Student: What is the target?

Tutor: It is a PD-(D/E)XK motif protein from Xanthomonadales, possibly just one domain of it.

Student: Here is its sequence: MGPPEIRGLIGELIVLERLVDSVGAIAALHAWVAPDDHPQDFALNTSIIEVKTRVSGARPRVQISSLEQLESAHLPINLVVVELVPSSGSSSFSLNDIVDRVLSRFDEIGAEAREATEAALAARGYLRLDAYSVEHYTVAGIRAFAVGEEFPRLIRSTINHAVCEASYALDLTALASFERLLIEVIPEGTKN

And the starting minibinder: MSLREKVEELVKEYVKGDKKPRILFNPEKKDEIVAYVSYKDEDGRLVFLIVYVEDGKLKIKRQN

Where is the site?

Tutor: It spans the target's helical residues Ile26, Ala27, Leu29 and His30, loop residues Val33, Asp36 and His38, strand residue Ala43, and Ile109 and Glu112 on another helix. All structures and outcomes here are computed predictions, not measurements.

Student: The starting design is our first reference. What do p.Arg4Ala and p.Ser38Arg do to it?

Tutor: Affinity is expected to stay about the same. The binder's helix loses Arg4's salt bridge to target Glu112. On the second strand, where Ser38 only grazes target His30, arginine hydrogen-bonds to the backbone of His30 and Trp32 and pairs with Asp36. Gain and loss may cancel, and the reference stays.

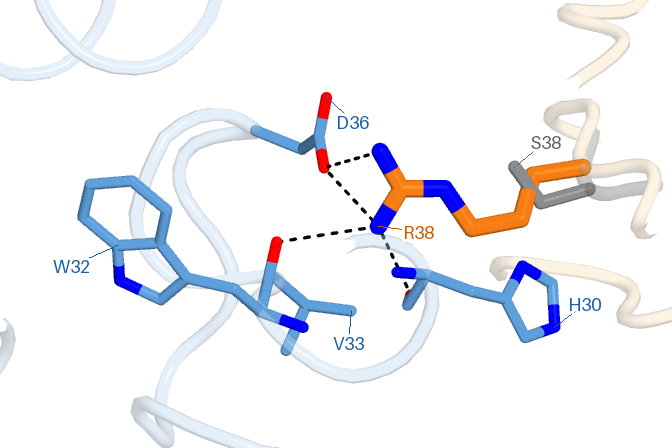
The change p.Ser38Arg near target His30, Trp32 and Asp36, with the old side chain gray, the new one orange and target residues blue. In every panel, a dashed line is a polar contact in that particular model; some don't hold up in repeat predictions, and the text doesn't count them.

Student: What about p.Glu28Trp with p.Asp31Thr?

Tutor: This step is expected to reduce affinity sharply. In a binder loop, Glu28 hydrogen-bonds to target Ala25's backbone and rests against Ile109, while Asp31 has no lasting contact. The variant has no reliable pose. Tryptophan may be too bulky, though either change could be responsible.

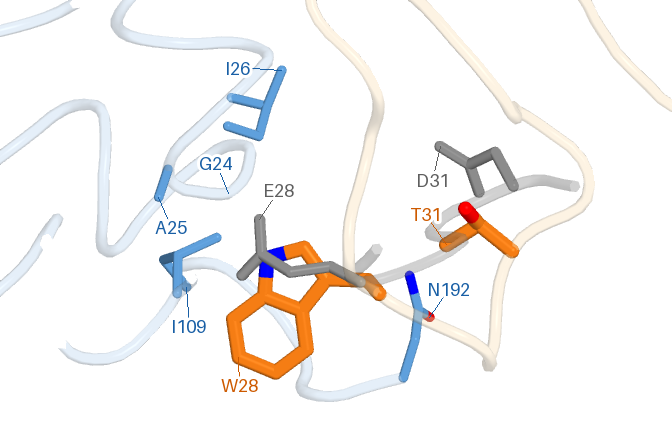
The changes p.Glu28Trp and p.Asp31Thr, overlaid on the reference pose near target Ala25 and Ile109.

Student: And p.Leu24Trp with p.Lys40Ile?

Tutor: They are expected to reduce affinity. Leu24, on the binder's first strand, sits against target Leu29 and His30; Lys40, on the second, hydrogen-bonds to target Asp36's backbone. The variant cannot be placed confidently. Tryptophan may crowd the helix, and isoleucine's side chain cannot donate a hydrogen bond.

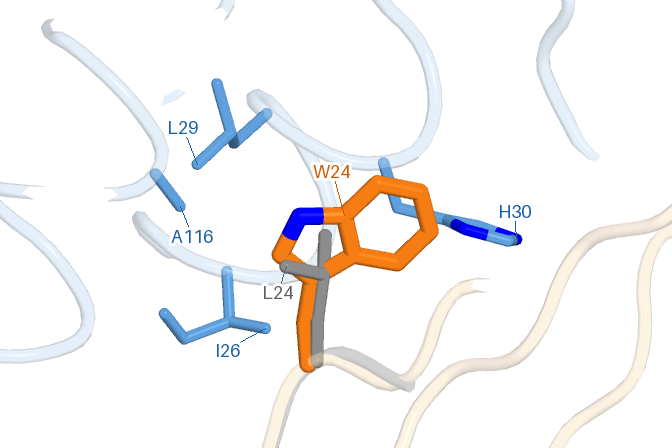
The change p.Leu24Trp, overlaid on the reference pose beside target Leu29 and His30.

Student: How do p.Tyr36Glu and p.Ser38Asp fare?

Tutor: A large drop in affinity is expected. Binder Tyr36, on the second strand, covers target Ile26, Ala27 and His30. No dependable pose emerges, plausibly because glutamate puts charge on a largely nonpolar patch while the new aspartate lies near target Asp36.

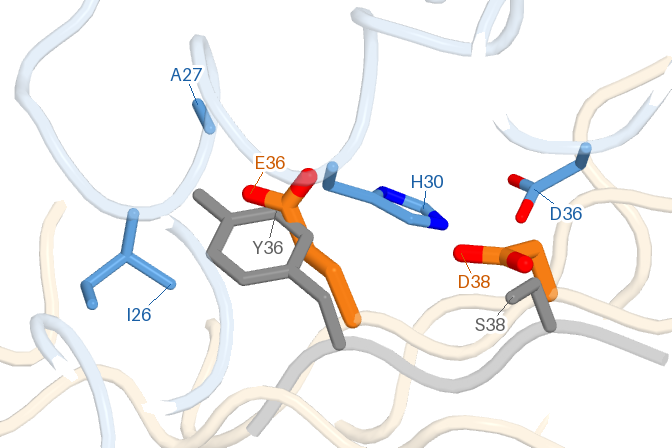
The changes p.Tyr36Glu and p.Ser38Asp with target Ile26, Ala27, His30 and Asp36.

Student: What happens with p.Lys6Glu and p.Asn26Glu?

Tutor: The pair is expected to enhance affinity and becomes the reference. Binder position 6, in the helix, makes no steady contact either way, and loop residue Glu26 leans on target Ile26 just as asparagine does. The contacts leave the gain unexplained.

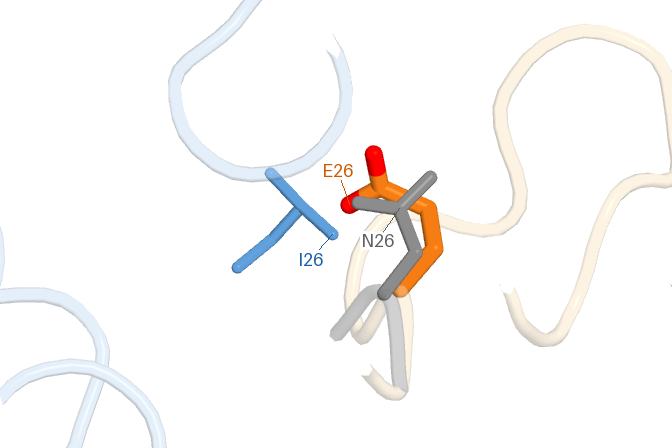
The change p.Asn26Glu beside target Ile26.

Student: Then p.Lys40His with p.Leu46Phe?

Tutor: Together they are expected to reduce affinity greatly. Binder Lys40 touches and hydrogen-bonds to target Asp36, while Leu46, on the third strand, nestles among target Val33, Asp36 and His38. The variant's placement is uncertain. Histidine may lack lysine's reach, or phenylalanine may overfill the space.

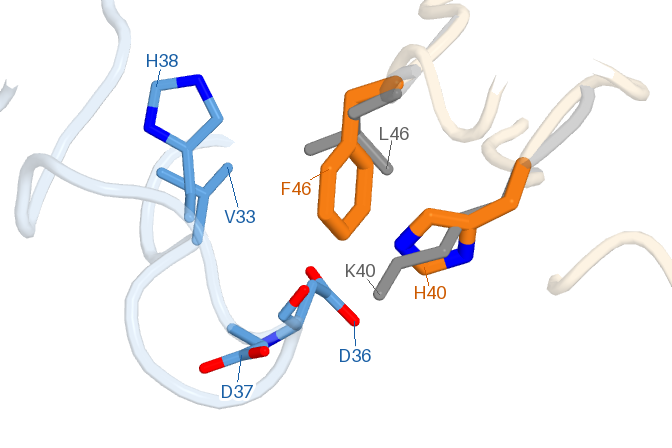
The changes p.Lys40His and p.Leu46Phe, overlaid on the reference pose near target Val33, Asp36 and His38.

Student: What of p.Phe25Val with p.Phe48Lys?

Tutor: These are expected to enhance affinity substantially, giving a new reference. On the binder's third strand, Phe48 lies against target His30, Val33 and Ala43. Lysine keeps the His30 contact and hydrogen-bonds to the backbone of His30 and Ala43. On the first strand, Phe25 brushes target Ile26 and Glu112, and valine only Ile26. The new bonds may help, but neither change is tested alone.

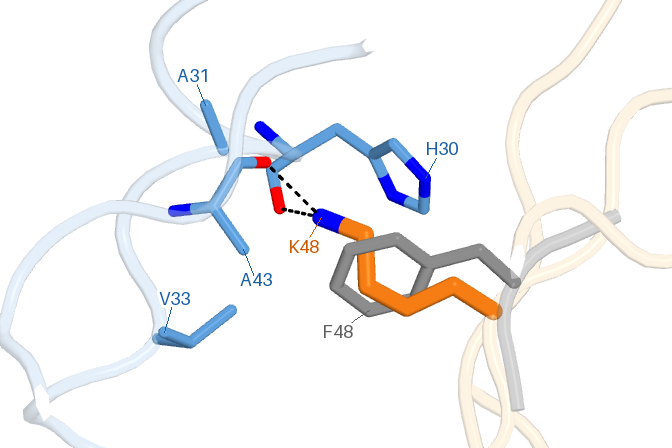
The change p.Phe48Lys with target His30, Val33 and Ala43.

Student: How about p.Arg22Met and p.Lys30Trp?

Tutor: Expect them to reduce affinity markedly. Binder Arg22, on the first strand, only skims target Leu29 and His30, and loop residue Lys30 skims target Val23 and Gly24. The variant has no trustworthy pose, which such light contacts hardly explain. Losing two positive charges might matter.

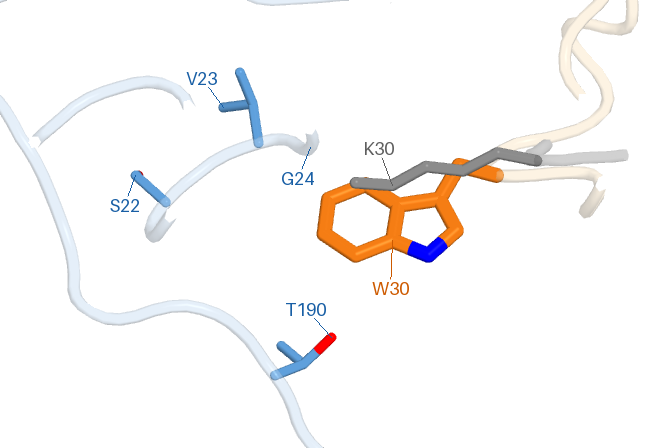
The change p.Lys30Trp near target Val23 and Gly24.

Student: And p.Arg22Trp with p.Tyr36Ile?

Tutor: Much lower affinity is expected, with no confident placement. Isoleucine is nonpolar but probably cannot cover target Ile26, Ala27 and His30 as tyrosine's flat ring does. Replacing binder Arg22 with a bulky ring could also contribute.

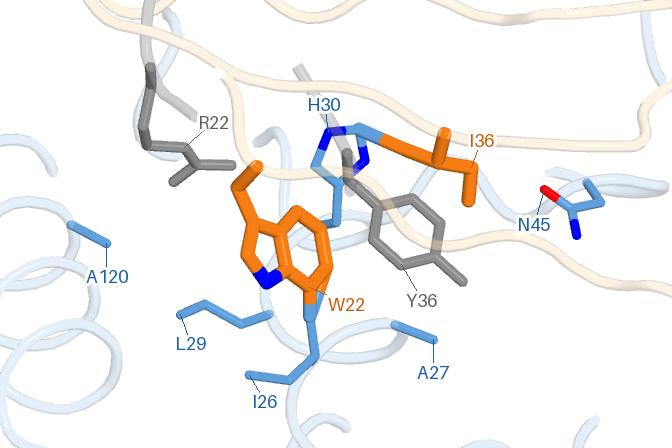
The changes p.Tyr36Ile and p.Arg22Trp near target Ile26, Ala27, Leu29 and His30.

Student: What do p.Tyr36Trp and p.Lys40Gln do?

Tutor: They are expected to reduce affinity considerably. Tryptophan keeps tyrosine's contacts with target Ile26, Ala27 and His30, but Gln40 loses the hydrogen bond to target Asp36 and scarcely reaches it. Binder Lys48 also loses its bond to His30's backbone. Keeping an aromatic ring is apparently not enough.

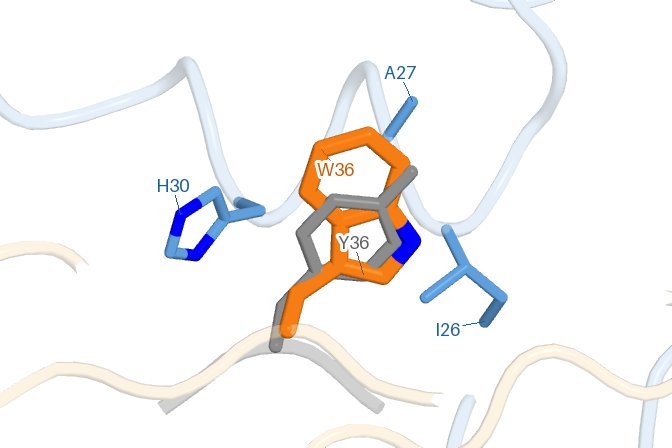
The change p.Tyr36Trp against target Ile26, Ala27 and His30.

Student: What about p.Asp31Ser with p.Lys48Leu?

Tutor: This step is expected to enhance affinity, and both changes enter the reference. Binder position 31 still has no steady contact. Leu48 gives up lysine's backbone hydrogen bonds but packs against target Val33 as well as His30. A compact nonpolar side chain may fit well without the cost of burying charge, although serine could help indirectly.

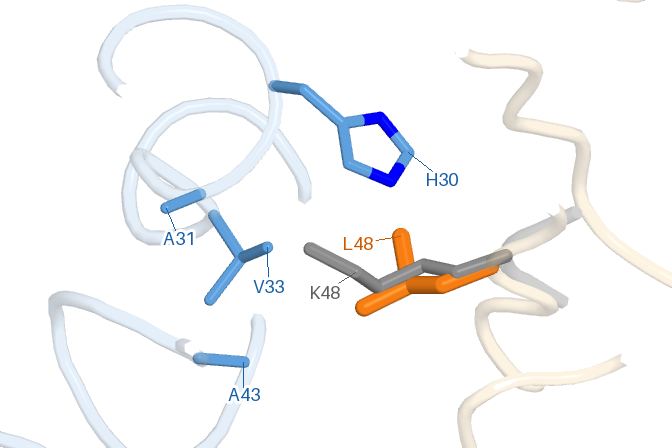
The change p.Lys48Leu with target His30, Val33 and Ala43.

Student: And p.Leu24Ala with p.Leu48Lys?

Tutor: The pair is expected to reduce affinity steeply. Binder Leu24 now contacts target Ile26, Leu29 and His30, and Leu48 contacts His30 and Val33; the variant has no reliable pose. Since an earlier reference accommodates Lys48, I suspect mainly the packing lost with alanine.

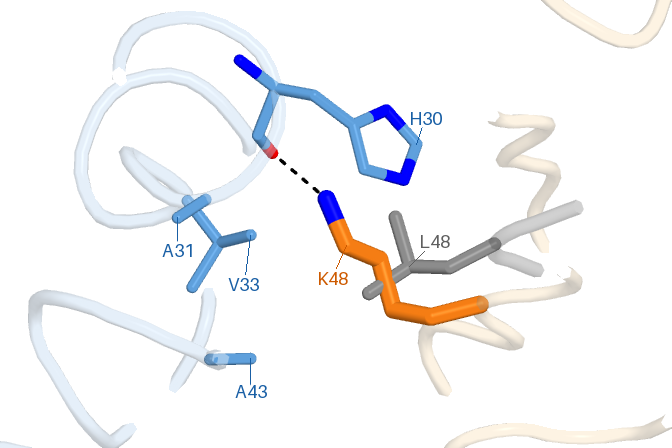
The change p.Leu48Lys near target His30, Val33 and Ala43.

Student: How do p.Arg4Asn and p.Tyr36Ala fare?

Tutor: A major loss of affinity is expected, and the pose is uncertain. Asparagine cannot form the salt bridge to target Glu112, and alanine probably leaves target Ile26, Ala27 and His30 uncovered. The first step loses that bridge at little net cost, which points toward the missing ring, though binder Arg38 may compensate there.

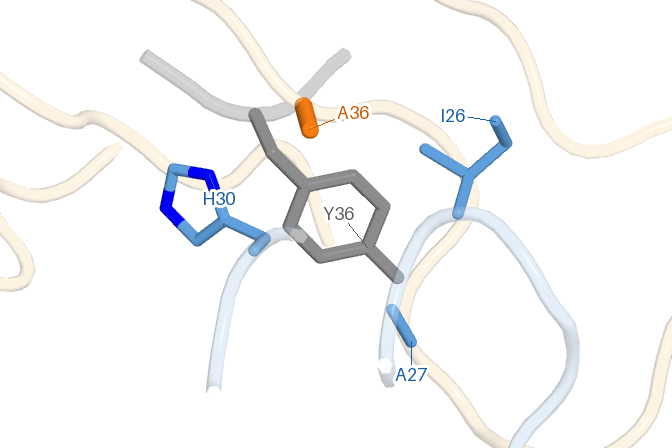
The change p.Tyr36Ala beside target Ile26, Ala27 and His30.

Student: What happens with p.Arg4His and p.Leu46Lys?

Tutor: They are expected to reduce affinity strongly. Binder His4 loses the bridge to target Glu112. Lys46 forms one with target Asp36 but abandons Val33 and His38. Elsewhere, binder Arg22 gains target Ala116 and Gln63 hydrogen-bonds to Asn45, while binder Leu24, Glu26 and Pro27 lose target Leu29, Ile26 and Ile109, respectively. The binder seems to shift, trading away nonpolar packing.

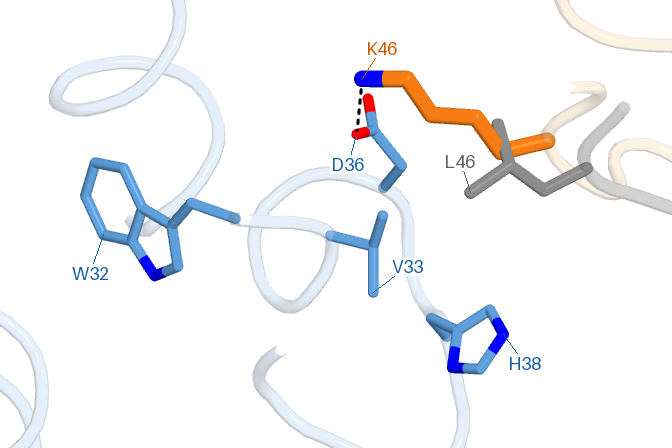
The change p.Leu46Lys with target Val33, Asp36 and His38.

Student: And p.Arg4Val with p.Leu48Ala?

Tutor: Far weaker affinity is expected, without a dependable pose. Valine cannot pair with target Glu112, and alanine is probably too short to replace leucine against target His30 and Val33. Their effects cannot be separated.

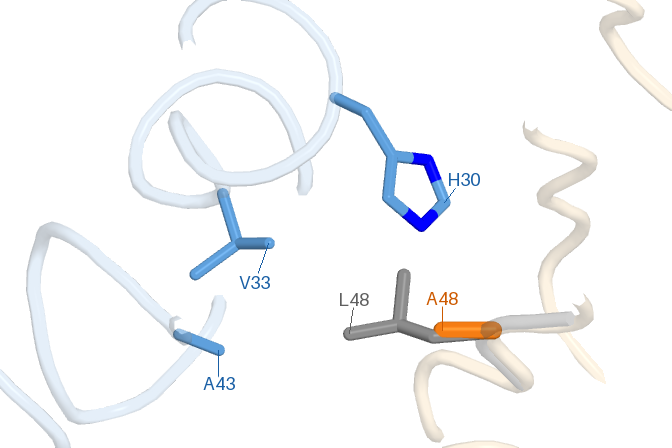
The change p.Leu48Ala, overlaid on the reference pose near target His30 and Val33.

Student: Which design is best overall?

Tutor: The one carrying p.Lys6Glu, p.Phe25Val, p.Asn26Glu, p.Asp31Ser and p.Phe48Leu. It is expected to enhance affinity greatly over the start, and its interface is confidently predicted: MSLREEVEELVKEYVKGDKKPRILVEPEKKSEIVAYVSYKDEDGRLVLLIVYVEDGKLKIKRQN

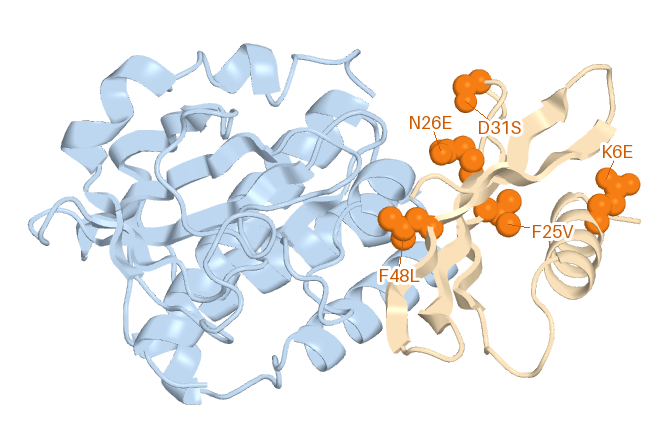
The final complex, with the target pale blue, the binder pale orange and side chains differing from the start as orange spheres.

Student: What does this target want from a binder?

Tutor: The predictions favor close packing around target His30: leucine at binder position 24 against Ile26 and Leu29, tyrosine at 36 over Ile26 and Ala27, and leucine at 48 against Val33, with lysine also workable there. Binder Leu46 extends that surface to target Val33, Asp36 and His38, while binder Glu26 and Pro27 meet target Ile26 and Ile109.

Around this core, they favor long, positively charged side chains: binder Arg4 pairing with target Glu112, and Lys40 bonding to target Asp36's backbone and pairing with Asp37. Binder Gln63 adds a hydrogen bond to target His30.

Because changes come in pairs, individual preferences remain inferences. Still, the predictions argue against alanine at binder positions 24, 36 or 48, larger rings at 24, 36 or 46, charge at 36 or 46, and replacing Arg22 or Lys40.